User: How can a small helical binder cover a surface where greasy side chains sit among positive charges? The target is an HTH arsR-type domain-containing protein from the PVC group.

Target: MNYQQAKTRSDILKALAHPVRVMIVDALTDGDRCGCEFNQLAGIDQSGISRHLAILKKAGILTDRREGMKVFYHLQTPCILKAFECAVEVVREDVQRRNRVLKVI

Starting minibinder: GYKDRVKYLIERVKELIPKVSGNRRILLEAILEVLEEYENEDLEQYIETVNAILDTFEEMIDEIEEELNS

This is the structural model for those sequences.
Amino acid sequence: MNYQQAKTRSDILKALAHPVRVMIVDALTDGDRCGCEFNQLAGIDQSGISRHLAILKKAGILTDRREGMKVFYHLQTPCILKAFECAVEVVREDVQRRNRVLKVI
Amino acid sequence: GYKDRVKYLIERVKELIPKVSGNRRILLEAILEVLEEYENEDLEQYIETVNAILDTFEEMIDEIEEELNS
């Protein structure tokens, strides 16, 4: 793993290693959602949710689009899922090792 | 509680950082930054997810420490 890959993995880990951000990402695994849904999910106000969404967007974990008055969020698919697994462990030993799969994310 | 576990993991990471370089150091420094944020935040309402994240960090720390001893 070169430096740039290690730095990217580090940035993704820092972006995902918060319970609210894990909850947001988990909610998006089954499809896009309106940003308006996350306040109730995480039990925090809109400014707190907006901060967490901005962190996830900056790390490239999700994208958004405007649909009328609402903003919908999309979890980046294969690239983000692969990077997500790297950030939390399994890929450090090569995918052939298979033995420790992180279950929290 | 979970903050005692956070302090324990911080101590382990700080002890390991001067012993590693390159990619392992980058990883440990990221973990340390997250753990220090956890000390300053009340995350009790998310304790199940917090514990899962800490379990993952501890596994990463354990593997790096084991590599240093081999």

Model: It has to bury nonpolar surface without stranding charged groups. All structures and binding outcomes here are computed, not measured.

User: Binder Ile53 touches target Ala17 and His18, and binder Thr56 touches target Val88. Does I53F+T56L hurt or help binding?

Model: It is predicted to help, and becomes the running best. Phe53 additionally reaches target Val22 and Phe84, while Leu56 keeps Val88. The binder shifts, pairing its Glu37 with target Arg21 and Arg51. Fuller nonpolar packing and these salt bridges probably both contribute.

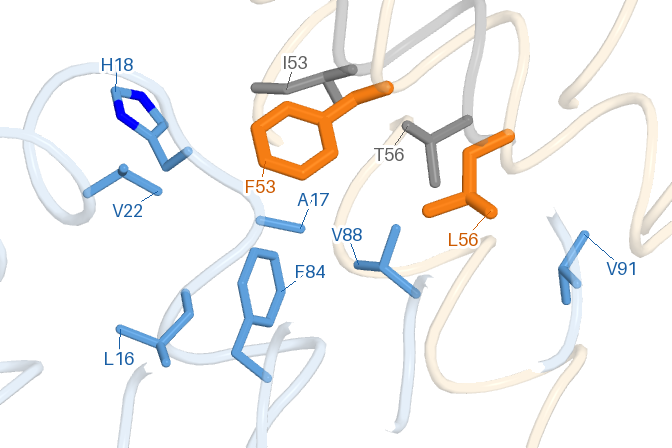
I53F+T56L near target Val22, Phe84 and Val88, with old side chains gray, new ones orange and target residues blue. Throughout, dashed lines are the polar contacts of just the one model drawn; the text counts only contacts that most of the models share.

User: Binder Ile26 rests on target Tyr3 and Ala6; binder Asp55 has no steady partner. Does I26V+D55Y compromise recognition?

Model: Yes, predicted recognition suffers. Val26 keeps both contacts, and Tyr55 only grazes target Val91 and Arg92. The smaller valine may pack less fully.

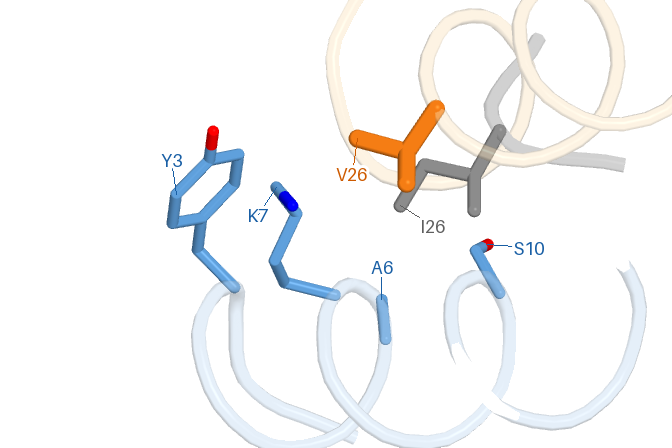
I26V beside target Tyr3 and Ala6.

User: Binder Arg5 and Asn51 make no lasting target contact. Does R5Y+N51M weaken the interaction?

Model: Yes, the modelled interaction weakens. Neither new residue engages the target, so contacts don't explain it.

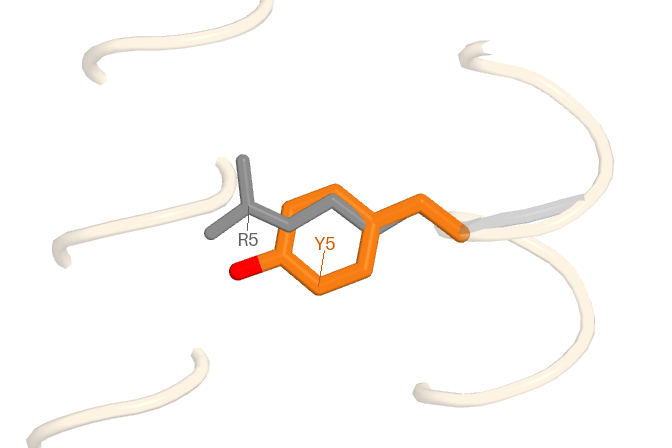
R5Y, with no target residue nearby.

User: Binder Glu37 touches target His18 besides the two arginines. Binder Tyr46 covers target Pro19, Val20 and Met23 and hydrogen-bonds to Ala42's backbone. Is E37D+Y46R beneficial?

Model: No, it is predicted to be highly detrimental, leaving no reliable binding pose. Aspartate may fall short of the arginines, while Arg46 would bring charge to a nonpolar patch.

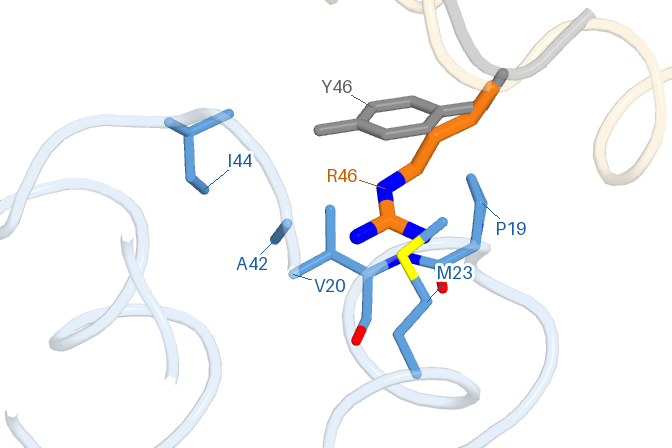
Y46R laid onto the earlier pose, near target Pro19, Val20 and Met23.

User: E37K+E59D changes that same glutamate and binder Glu59, which touches target Val91. Does it hurt or help?

Model: It hurts predicted binding greatly, and the mutant cannot be placed confidently. Lys37 would plausibly repel target Arg21 and Arg51.

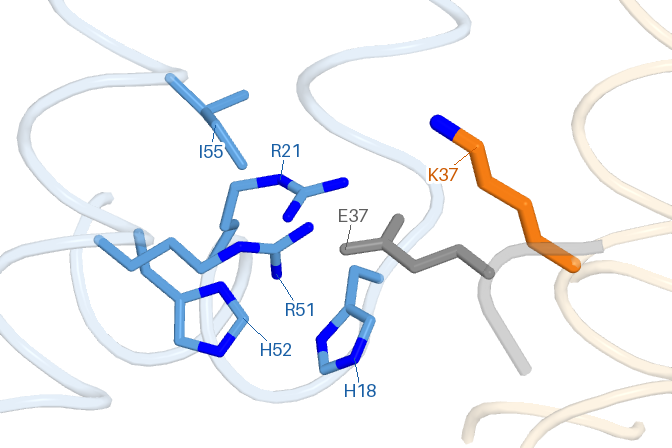
E37K near target His18, Arg21 and Arg51.

User: Y46R+E63W replaces the tyrosine over target Pro19, plus binder Glu63, which lacks a steady contact. Is recognition compromised?

Model: Yes, severely in the prediction, with no dependable pose. Losing the aromatic cover is the likelier cause, though neither swap is isolated.

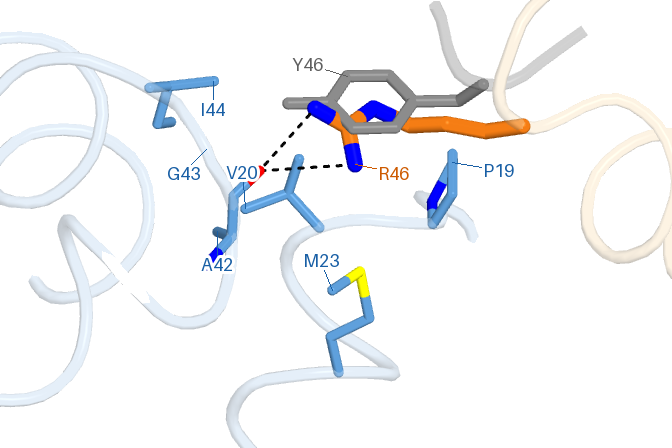
Y46R near target Pro19, Val20 and Met23.

User: Binder Val34 touches target Lys14 and Ala17; binder Phe53 spans target Ala17, His18, Val22 and Phe84. Does V34I+F53I weaken the interaction?

Model: Yes, the computed interaction is far weaker. Ile34 adds target Leu13, but Ile53 keeps only Ala17. The binder shifts, and its Glu37 loses target His18 and Arg21. Isoleucine seems unable to match the ring's reach.

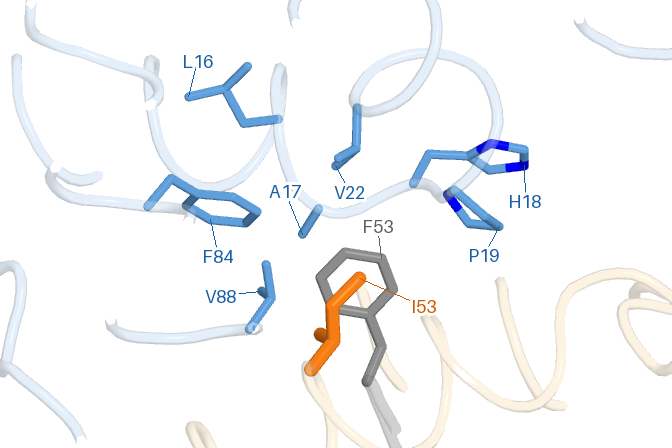
F53I near target Ala17, Val22 and Phe84.

User: Binder Tyr38 lies against target Ala17 and His18, hydrogen-bonding to Ala17's backbone as binder Tyr46 does to target Ala42's. Is Y38L+Y46F beneficial?

Model: No, it is expected to be very detrimental, and no convincing pose emerges. Both hydroxyls and one ring disappear, so lost hydrogen bonds or packing could be responsible.

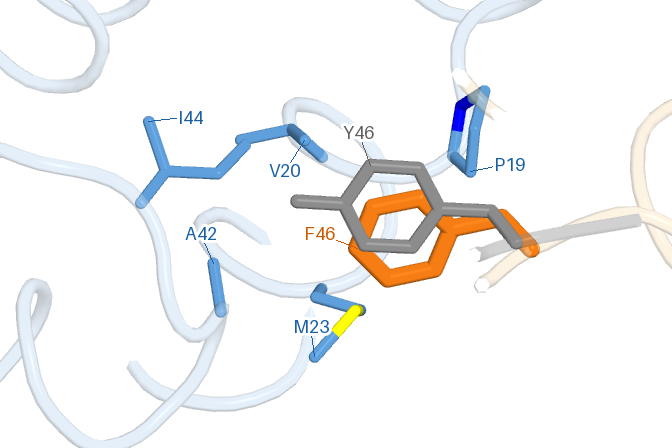
Y46F near target Pro19 and Ala42.

User: Binder Glu33 forms a salt bridge with target Lys14, while binder Glu63 has no steady partner. Does E33Q+E63Y hurt or help?

Model: It hurts modelled binding badly. Gln33 still touches Lys14 without the salt bridge, and Tyr63 finds no partner. Binder Tyr38 and Leu56 also lose target His18 and Val88, respectively. The missing charge pair is a likely cause.

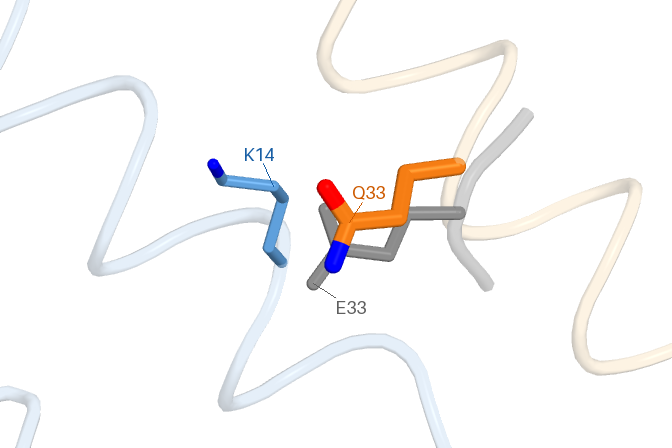
E33Q beside target Lys14.

User: Binder Phe53 reaches target Val22 and Phe84, and binder Leu56 meets target Val88. Does F53I+L56E compromise recognition?

Model: Yes, predicted recognition falls sharply. In a shifted pose, Ile53 touches target Ala17, His18 and Pro19, Glu56 meets target Phe84, and binder Glu37 loses its salt bridges. A carboxylate probably suits this greasy patch poorly, compounding the ring's loss.

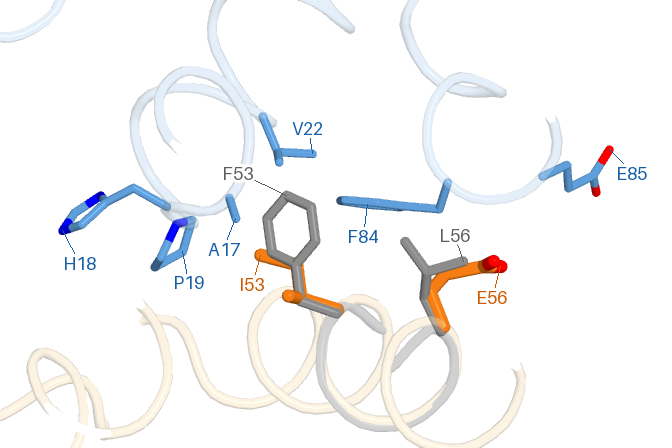
F53I+L56E near target Ala17 and Phe84, with the old binder laid onto the new pose.

User: Binder Glu37 pairs with the target arginines, and binder Val50 brushes target Pro19. Can E37D+V50F be considered beneficial?

Model: No, it is computed to be strongly detrimental, with no trustworthy pose. The shorter acid may lose its partners, or phenylalanine may crowd Pro19.

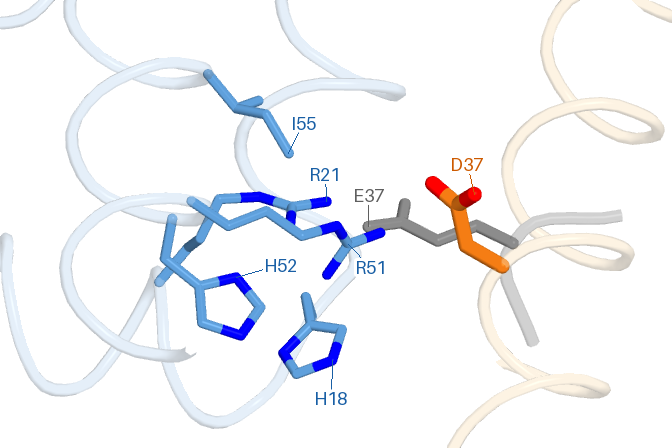
E37D near target Arg21 and Arg51.

User: F53I+E59P replaces the binder's ring on target Phe84 and its glutamate on target Val91. Does it hurt or help?

Model: It hurts predicted binding greatly. Ile53 retains only target Ala17 and His18, and Pro59 has no steady contact. Proline may also disrupt the binder's third helix, since it lacks a backbone hydrogen-bond donor.

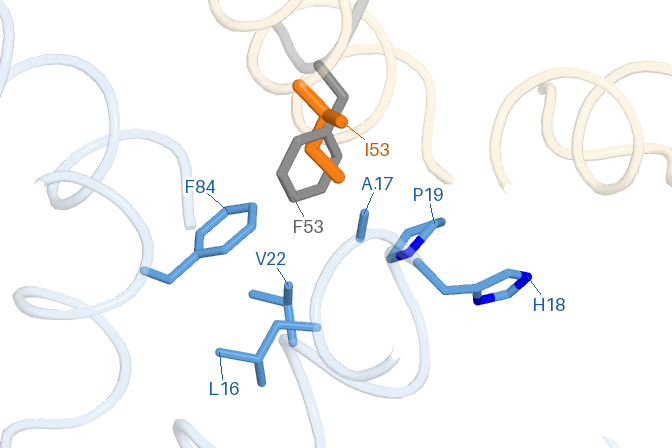
F53I near target Ala17, His18 and Phe84.

User: E33D+E63K alters the acid paired with target Lys14 and the binder's unengaged Glu63. Is recognition compromised?

Model: No, predicted recognition is about the same, and the running best stays. Asp33 preserves the salt bridge, while Lys63 remains unengaged. Charge seems to matter more than length at binder position 33.

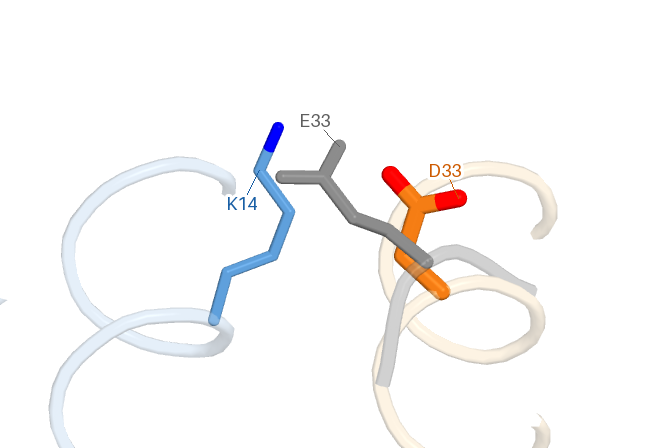
E33D beside target Lys14.

User: Binder Phe53 and Leu56 cover the patch around target Val22, Phe84 and Val88. Does F53H+L56Y weaken the interaction?

Model: Yes, the modelled interaction weakens drastically, leaving the pose uncertain. Histidine may be too polar here, or tyrosine too bulky.

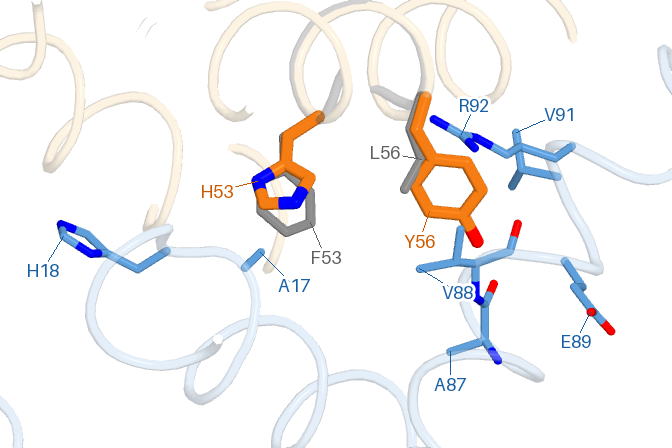
F53H+L56Y laid onto the earlier pose, near target Ala17, His18 and Val88.

User: Binder Ala30 sits against target Ser10 and Lys14; binder Met60 grazes target Val91. Is A30N+M60F beneficial?

Model: No, predicted engagement is far worse. Asn30 hydrogen-bonds to target Ser10, Asp11 and Lys14, and Phe60 touches target Leu102. However, the binder shifts, losing contacts with target Met1, Ala6 and His18. The larger side chains may unseat it despite the new bonds.

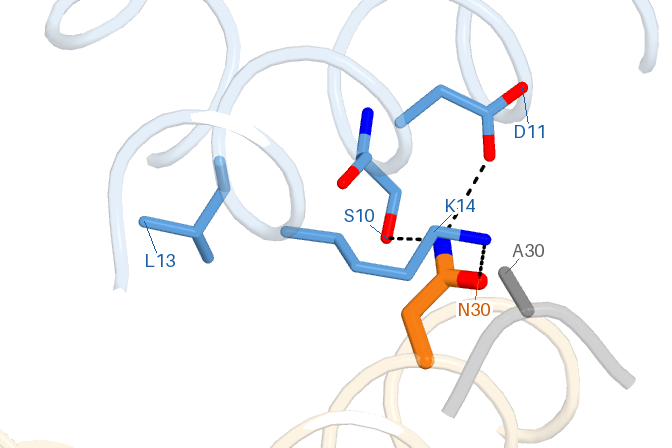
A30N near target Ser10, Asp11 and Lys14.

User: Binder Asn23 hydrogen-bonds to target Met1's backbone and touches Ala6; binder Glu59 touches target Val91. Does N23E+E59Y hurt or help?

Model: It helps predicted binding, and this mutant becomes the running best. Glu23 rests against Met1, and Tyr59 against Val91. Binder Leu43, Thr49 and Ala52 gain target Pro19, Val22 and Val88, respectively, although some contacts go, including binder Glu41's salt bridge to target Arg51. Tyrosine plausibly suits valine better than an acid does, but either swap could be responsible.

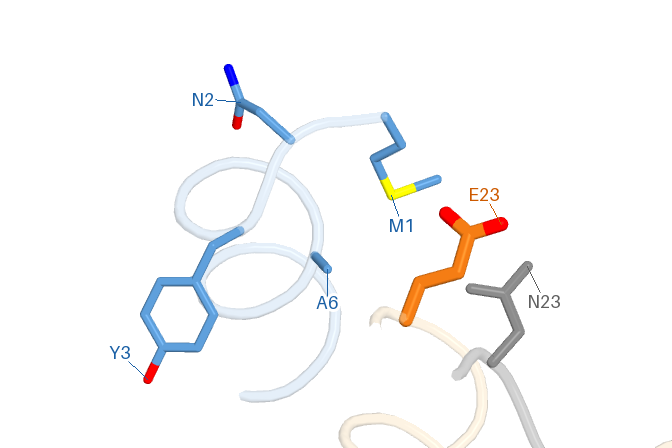
N23E near target Met1 and Ala6.

User: In this design, binder Glu33 pairs with target Lys14, and binder Leu43 touches target Pro19. Does E33K+L43E compromise recognition?

Model: Yes, computed recognition is severely compromised, with no reliable pose. Lys33 probably repels Lys14, and Glu43 would put charge against a nonpolar ring.

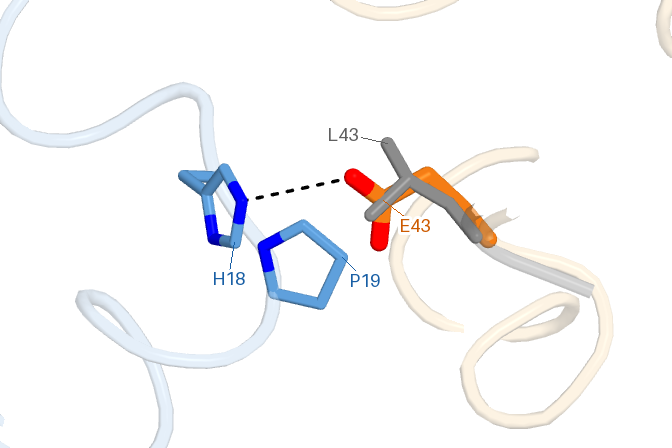
L43E near target His18 and Pro19.

User: Binder Thr49 touches target Pro19 and Val22; binder Asn51 skims target Arg92. Does T49I+N51I weaken the interaction?

Model: No, the predicted interaction is essentially unaffected, so the running best stays. Both isoleucines keep the old contacts, suggesting that extra hydrophobicity adds little here.

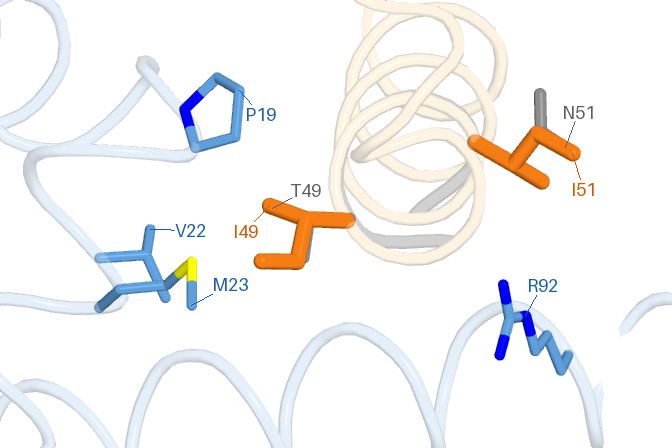
T49I+N51I near target Pro19, Val22 and Arg92.

User: Which design is best overall?

Model: The one carrying N23E+I53F+T56L+E59Y, which has a confidently modelled interface and far better predicted binding than the start.

Final design: GYKDRVKYLIERVKELIPKVSGERRILLEAILEVLEEYENEDLEQYIETVNAFLDLFEYMIDEIEEELNS

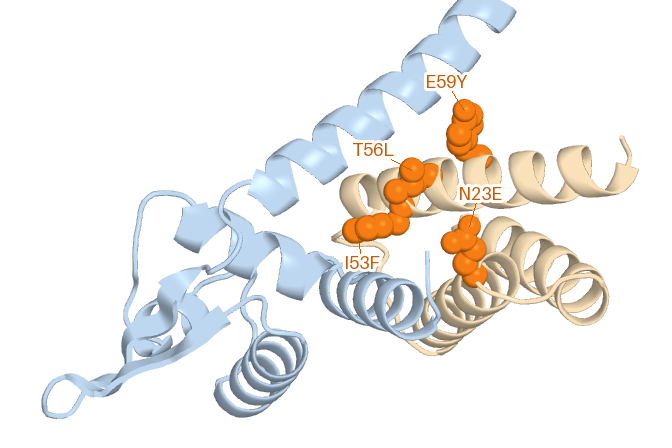
The final complex, with the target pale blue, the binder pale orange and changed side chains as orange spheres.

User: What does this target want from a binder?

Model: The predictions favor a nonpolar core flanked by acids, though paired swaps make individual roles inferences. Binder Phe53 supplies a large nonpolar ring against target Leu16, Ala17, Val22 and Phe84, with binder Leu56 and Tyr59 extending the cover toward target Val91. Binder Leu43 and Tyr46 cover target Pro19, and binder Tyr38 hydrogen-bonds to target Ala17's backbone.

They also favor either acid at binder position 33 for target Lys14, glutamate at 37 for target Arg21, and a small residue at 30. Avoid what accompanies the large predicted losses: removing those charges, shortening Glu37, replacing the rings at 38, 46 or 53, putting charge on nonpolar patches, or placing proline in the third helix.